# Mutations in an antibody Fv against a rotifer DUF4476 protein

The surface covered by this antibody Fv was a patchwork of helix and loop, with aromatic, aliphatic and polar side chains lying among accessible backbone groups. It belonged to a DUF4476 domain-containing protein from Rotaria, possibly represented here by a single domain.

Target sequence: MNSSMFDYLVRTVKKNNCPIYQMETIQVAIGAAGQVSGSQVAQLLKSVSTDDDKLELAKMAYGYAVDPASYATIVGETFSSSYTKAVLNAYIQRHW

Starting Fv: VH: QVQLVESGGGVVQPGGSLRLSCAASGFTFSSSAMHWVRQVPGKGLEWVAIIYQDESNKYYADSVQGRFTISRDNSKKTLFLRMNSLRAEDTAVYYCAKNKDDGRAIEYWGQGTLVTVSS VL: DIQMTQSPSTLSASVGDRVTITCRASQGVKGFLAWYQQKPGKAPKLLIYKASTLQSGVPSRFSGSGSGTEFTLTITSLQPEDFATYYCQQSSKGYTFGQGTKVEIK

The two are predicted to dock like this:
Amino acid sequence: MNSSMFDYLVRTVKKNNCPIYQMETIQVAIGAAGQVSGSQVAQLLKSVSTDDDKLELAKMAYGYAVDPASYATIVGETFSSSYTKAVLNAYIQRHW
Amino acid sequence: QVQLVESGGGVVQPGGSLRLSCAASGFTFSSSAMHWVRQVPGKGLEWVAIIYQDESNKYYADSVQGRFTISRDNSKKTLFLRMNSLRAEDTAVYYCAKNKDDGRAIEYWGQGTLVTVSS
Amino acid sequence: DIQMTQSPSTLSASVGDRVTITCRASQGVKGFLAWYQQKPGKAPKLLIYKASTLQSGVPSRFSGSGSGTEFTLTITSLQPEDFATYYCQQSSKGYTFGQGTKVEIK
């Protein structure tokens, strides 16, 4: 995702705490950009409050990730629970 | 300067085994995913396997799944391919290759080692 | 499994020509497409990744374009060192190479 689109997306998601709005906005923007880095995903997930919502976004975004080998480590640091990290790792092993 | 040097190629009978090695230098080996890619002489490229930095994430082409094992020793900066139950169609030049970690591509390639499976 | 088909299989060209090679995927690859050059007796060399990003050290006469299922590699002014075989590769789901395109001197 280019830096100006990414910066706008980060600010937009930070300003609205509605989980449905955040989830839809992030998913649409990643799909429209076509490609995203693990660090960009991790920064977006900082505005998302629950591990369940973070995990849903992390799974969707993985198919667009330019850095699949580093993705789980980078994005996993945003989770509150080691369980959620393990679920993401299992997902990546099935969808590499 | 990135360098990848393969070794362990040779002539083996069908059903036999070989272990290929790749010595890496000129980059942080433990921070890069690594590939094996093969090429039948005079033919196209075929991807064989990838291993991620953490050693436990390994993925294979269907044609070699269950017969080949990719592994790495990060302390020795070495990539391996153990090939069991070799077949005539496994005859190829085998390339060790460094992943481009932010590009989903194969960035640097060794010069290859020849494996010949001959009855 | 994503199949990759290159066209043409062989092309003849002269120094200074504009050369275009096409790569088609059996399903969308989200722009995760790379191009490689291989000279006889040598290992492949990465030219382009993510469909259109030039690898460091690759001359600017090489360019890539396309999205979804159809991609092109263009050489705007063919040089003597560009006579080689070119491969595309998708990396959206697994890793699959095209069959190659040989660029020969006319």

All structures and changes in binding described here were predicted, not measured. Numbering is sequential along each chain; binder residues are marked VH or VL, and unmarked residues belong to the target. Each mutant was made from the current lead, initially the starting Fv, and compared with it.

## VL Lys50Gln

VL Lys50, in CDR-L2, rested against Gln35. Its replacement by glutamine was computed to be neutral and was not kept. The new amide hydrogen-bonded to Gln35, and VH Ile50 met Trp96, without evident net benefit.

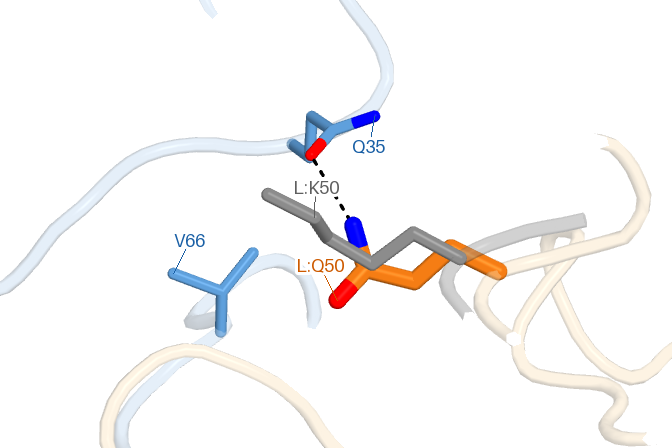
VL Lys50Gln near Gln35 and Val66, with the old side chain gray, the new one orange and target residues blue. Each close-up shows one of several predicted models, with close polar atoms joined by dashes; the text counts only contacts that most of the models share.

## VH Gln53Val

In CDR-H2, VH Gln53 formed a hydrogen bond with Ser70. Valine made little computed difference, so the lead stood. It packed against Ser70 instead, while VL Lys30 lost touch with Tyr64. The hydrogen bond appeared dispensable.

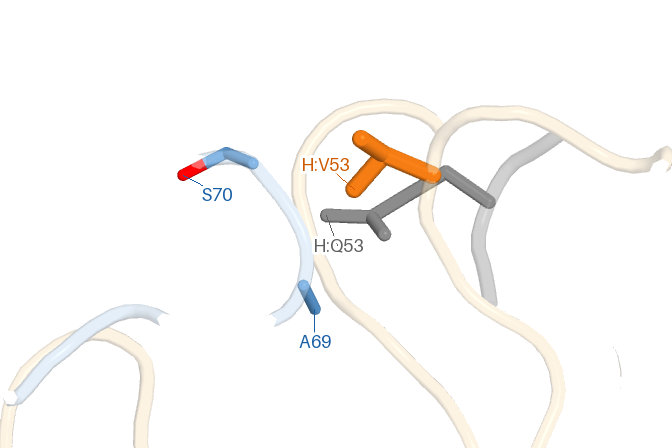
VH Gln53Val beside Ala69 and Ser70.

## VH Asn57Gln

VH Asn57, also in CDR-H2, only grazed Gln93. Lengthening it to glutamine was computed to be favorable, and this mutant became the current lead. The amide's extra reach may have helped, but a faint contact with Ile92 hardly explained the gain.

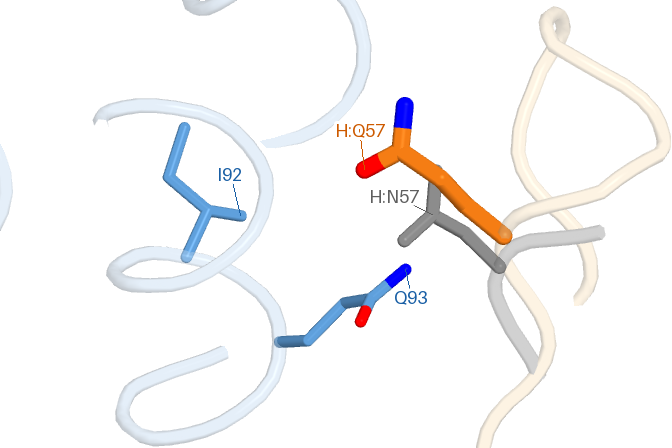
VH Asn57Gln with Ile92 and Gln93.

## VH Tyr59Pro and VL Lys50Gln

VH Tyr59 in CDR-H2 lay against Gln93 and Trp96, while VL Lys50 now merely brushed Gln35 and Val66. Together, the mutations were computed to be favorable, and both were carried forward.

VH Pro59 retained the Trp96 contact, and VL Gln50 packed and hydrogen-bonded with Gln35. VH Gln57 now engaged Ile92 and Gln93 and hydrogen-bonded to the Asn89 backbone, perhaps using room vacated by the tyrosine. Although VL Lys50Gln had been neutral earlier, proline was never tested alone, so the credit belonged to the pair.

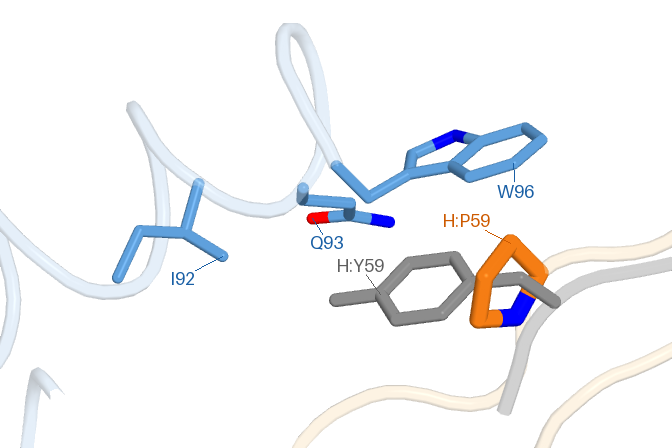
VH Tyr59Pro near Ile92, Gln93 and Trp96.

## VH Arg104Leu

From CDR-H3, VH Arg104 hydrogen-bonded to the backbone of Tyr62 and Ala65 and lay along Val66 and Pro68. Leucine was computed to be strongly unfavorable and was discarded. No reliable binding arrangement emerged, plausibly because a hydrocarbon side chain cannot donate hydrogen bonds to backbone carbonyls as a guanidinium group does.

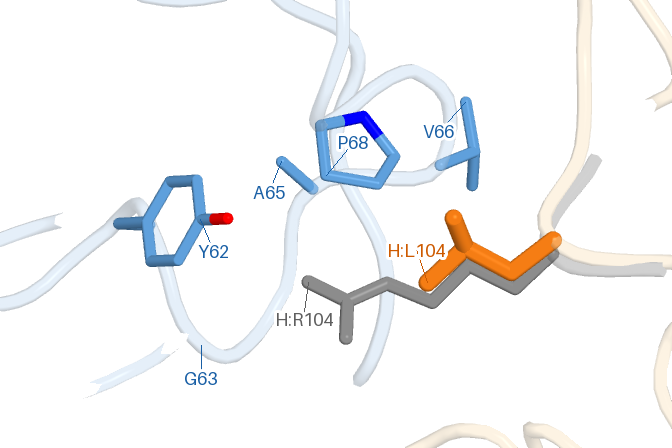
VH Arg104Leu overlaid on the lead's pose, near Tyr62, Ala65, Val66 and Pro68.

## VL Phe32Tyr

The ring of VL Phe32, in CDR-L1, contacted Gln35, Tyr64 and Val66. Adding a hydroxyl was computed to be highly unfavorable, and phenylalanine stayed. The mutant could not be placed confidently on the target. The site may have lacked room or a polar partner for the hydroxyl.

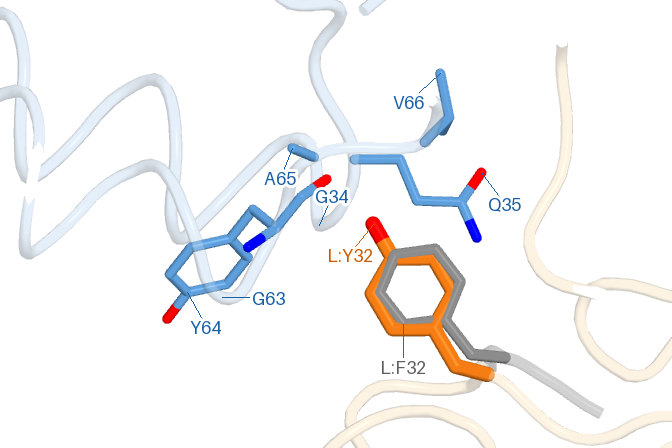
VL Phe32Tyr among Gln35, Tyr64 and Val66.

## VL Gly31Leu

The neighboring VL Gly31 made only glancing contact with Gln35. With leucine, the computed change was favorable, giving a new lead.

VL Leu31 packed against Gly34, and VL Lys30 gained a hydrogen bond to the Gly63 backbone. Covering the exposed backbone of a target glycine probably helped, enough to offset the loss of packing between VL Phe32 and Val66 and between VL Gln50 and Gln35.

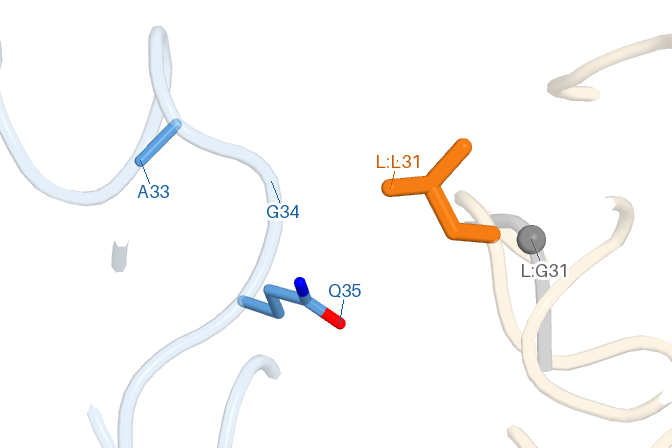
VL Gly31Leu beside Ala33, Gly34 and Gln35.

## VL Lys30Phe

Besides bonding to Gly63, VL Lys30 in CDR-L1 lay against that residue and Tyr64. Phenylalanine, computed to be very unfavorable, was rejected. Its ring still met Tyr64, but the Gly63 interactions disappeared, as did the contact of VL Leu31 with Gly34. Aromatic packing apparently could not replace a flexible hydrogen-bond donor.

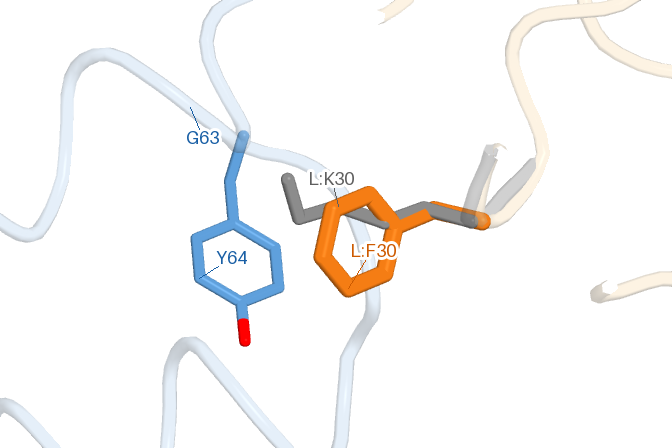
VL Lys30Phe with Gly63 and Tyr64.

## VH Arg104Ile

Isoleucine next replaced VH Arg104, the partner of the Tyr62 and Ala65 backbone. The computed effect was severely unfavorable, leaving the lead unchanged. Again no dependable pose was found, suggesting that differently branched hydrophobic bulk was no substitute for those hydrogen bonds.

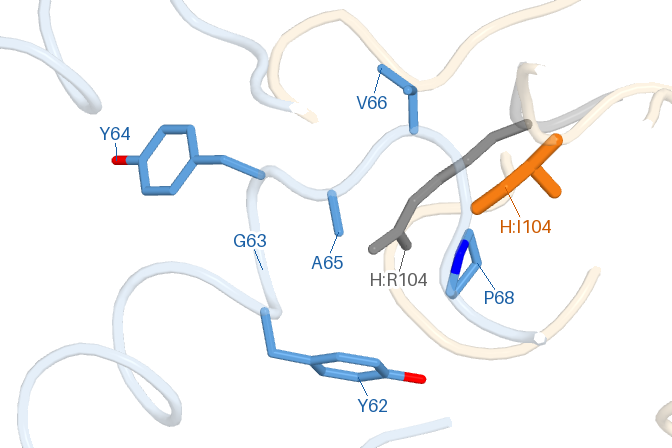
VH Arg104Ile superimposed on the lead's pose, near Tyr62, Ala65, Val66 and Pro68.

## VH Arg104Gly and VL Phe32Leu

This mutant removed the VH Arg104 side chain from the Tyr62–Pro68 stretch and put leucine in place of VL Phe32, which now contacted Tyr64. The pair was computed to be strongly unfavorable and was dropped. Its placement was uncertain. Losing arginine could have sufficed, so little could be inferred about the leucine.

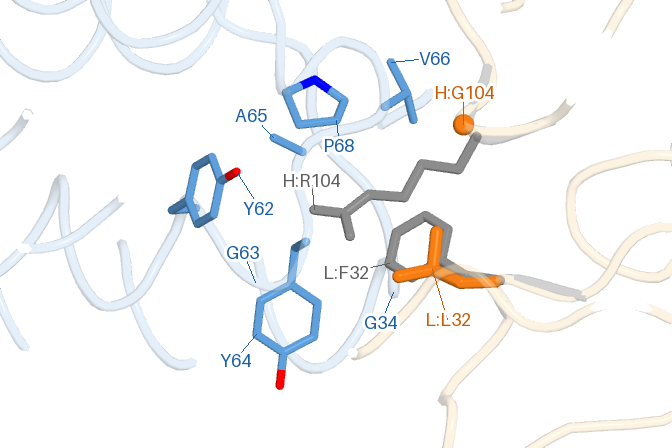
VH Arg104Gly and VL Phe32Leu overlaid on the lead's pose, around Tyr62, Tyr64 and Val66.

## VH Tyr52Arg and VL Leu31Met

VH Tyr52, in CDR-H2, hydrogen-bonded to Tyr62 and covered Pro68 and Ala69; VL Leu31 covered Gly34. Changing both was computed to be markedly unfavorable, and neither mutation was retained.

VH Arg52 kept the Ala69 packing and bonded to its backbone and to Thr73, but left Tyr62 and Pro68. VL Met31 found no stable partner, and VH Gln57 lost Asn89 and Gln93. Either mutation could have been responsible.

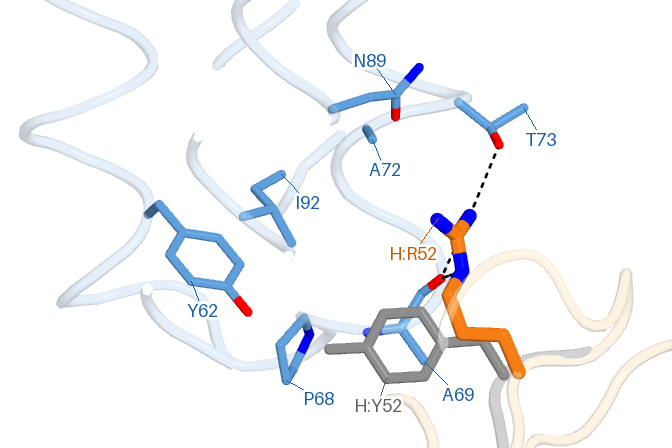
VH Tyr52Arg near Tyr62, Pro68, Ala69 and Thr73.

## VH Tyr52Lys

Here VH Tyr52, the partner of Tyr62, Pro68 and Ala69, was changed alone. Lysine carried a heavily unfavorable computed effect and was not adopted. It touched only Ala69, which VH Gln53 no longer reached. A flexible cation seemingly could not reproduce the phenol's flat face and well-placed hydroxyl.

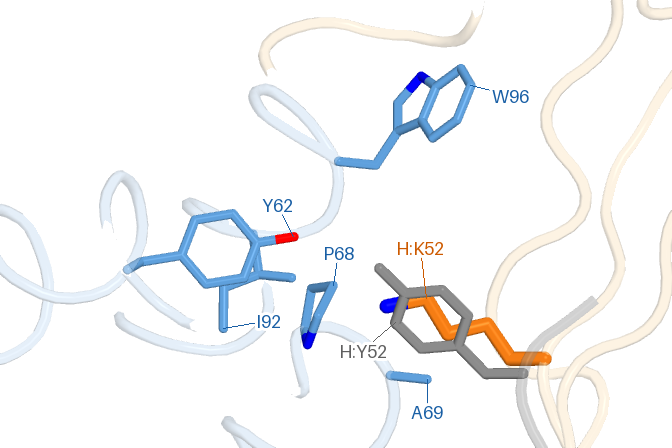
VH Tyr52Lys with Tyr62, Pro68 and Ala69.

## VH Gly103Leu

VH Gly103 joined CDR-H3 to Val66 through a hydrogen bond between backbones. Introducing leucine was computed to be very unfavorable, so glycine remained. Side-chain packing on Val66 replaced that bond, and VH Tyr52 lost Tyr62 and Pro68. The added bulk probably prevented the backbones from approaching closely.

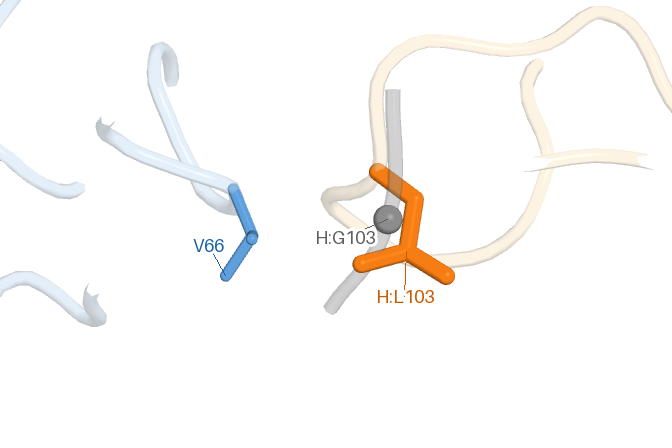
VH Gly103Leu beside Val66.

## VH Arg104Val

Valine was substituted for VH Arg104, which still bonded to Tyr62 and Ala65 and lay along Val66 and Pro68. This was computed to be sharply unfavorable and was set aside. The Fv adopted a different pose, with valine just skimming Tyr62 and His95, consistent with arginine anchoring the original arrangement.

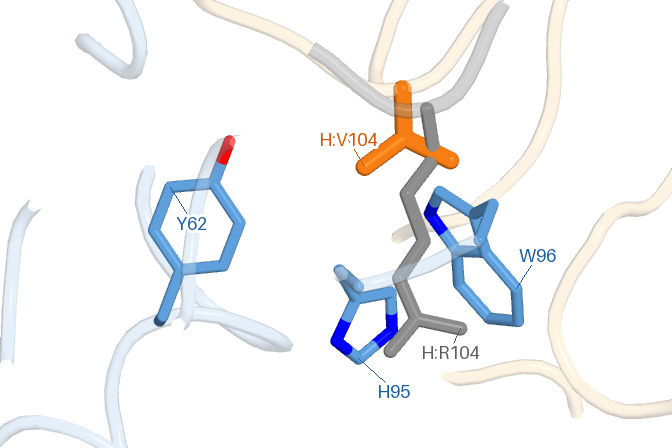
VH Arg104Val near Tyr62, His95 and Trp96, with the lead superimposed on the mutant's pose.

## VH Asp102Glu and VL Phe32Ala

VH Asp102 in CDR-H3 scarcely touched Val66, and VL Phe32 rested on Tyr64. The double mutation was computed to be roughly neutral and did not displace the lead.

VH Glu102 approached the like-charged Asp67, and VL Ala32 had no persistent contact. VL Leu31 gained Gln35, while VL Lys30 lost its Gly63 bond and VH Arg104 its Val66 packing. The phenyl ring thus seemed dispensable, at least in this combination.

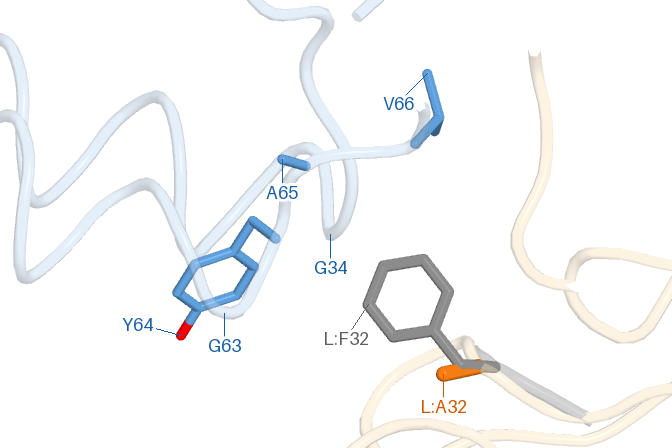
VL Phe32Ala near Tyr64, Ala65 and Val66.

## VH Asp102Arg

Arginine reversed the charge of VH Asp102, at the fringe of Val66. The mutation was computed to be strongly unfavorable and was not kept. VH Arg102 only brushed Ser37, Val66 and Asp67, forming no salt bridge, and VL Gln50 lost its packing on Val66. These small changes did not account for so large a penalty.

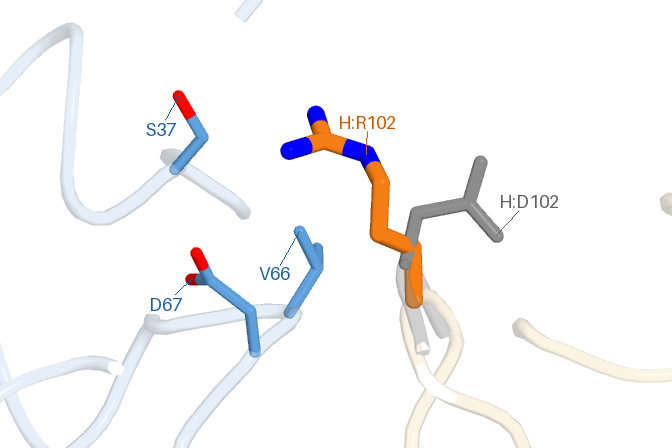
VH Asp102Arg with Ser37, Val66 and Asp67.

## The resulting Fv and what the target favored

The best design combined VH Asn57Gln and Tyr59Pro with VL Gly31Leu and Lys50Gln. Its interface was confidently modelled, and its predicted binding was far better than that of the starting Fv.

Final Fv: VH: QVQLVESGGGVVQPGGSLRLSCAASGFTFSSSAMHWVRQVPGKGLEWVAIIYQDESQKPYADSVQGRFTISRDNSKKTLFLRMNSLRAEDTAVYYCAKNKDDGRAIEYWGQGTLVTVSS VL: DIQMTQSPSTLSASVGDRVTITCRASQGVKLFLAWYQQKPGKAPKLLIYQASTLQSGVPSRFSGSGSGTEFTLTITSLQPEDFATYYCQQSSKGYTFGQGTKVEIK

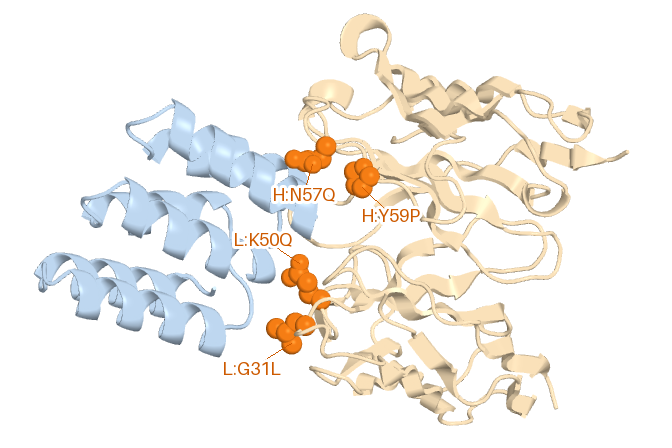
The final complex, with the target pale blue, the binder pale orange and the mutated side chains as orange spheres.

Above all, the predictions favored hydrogen bonds to the target backbone between Tyr62 and Val66, supplied by VH Arg104, the unencumbered backbone of VH Gly103 and, less consistently, VL Lys30. They also favored the ring and hydroxyl of VH Tyr52 against Tyr62, Pro68 and Ala69.

Around this core, the preferred residues were VL Leu31 over Gly34 and VH Gln57 reaching toward Asn89, Ile92 and Gln93. VH Pro59, which joined VH Trp47 and VL Tyr95 against Trp96, was favored together with VL Gln50 at Gln35. VH position 53 accepted either glutamine or valine.

The predictions argued against aliphatic residues at VH 104, bulk at VH 103, lysine at VH 52, arginine at VH 102, phenylalanine at VL 30 and tyrosine at VL 32. Hydrophobic packing looked useful where it covered additional surface, but costly where it displaced a hydrogen bond to the target's backbone.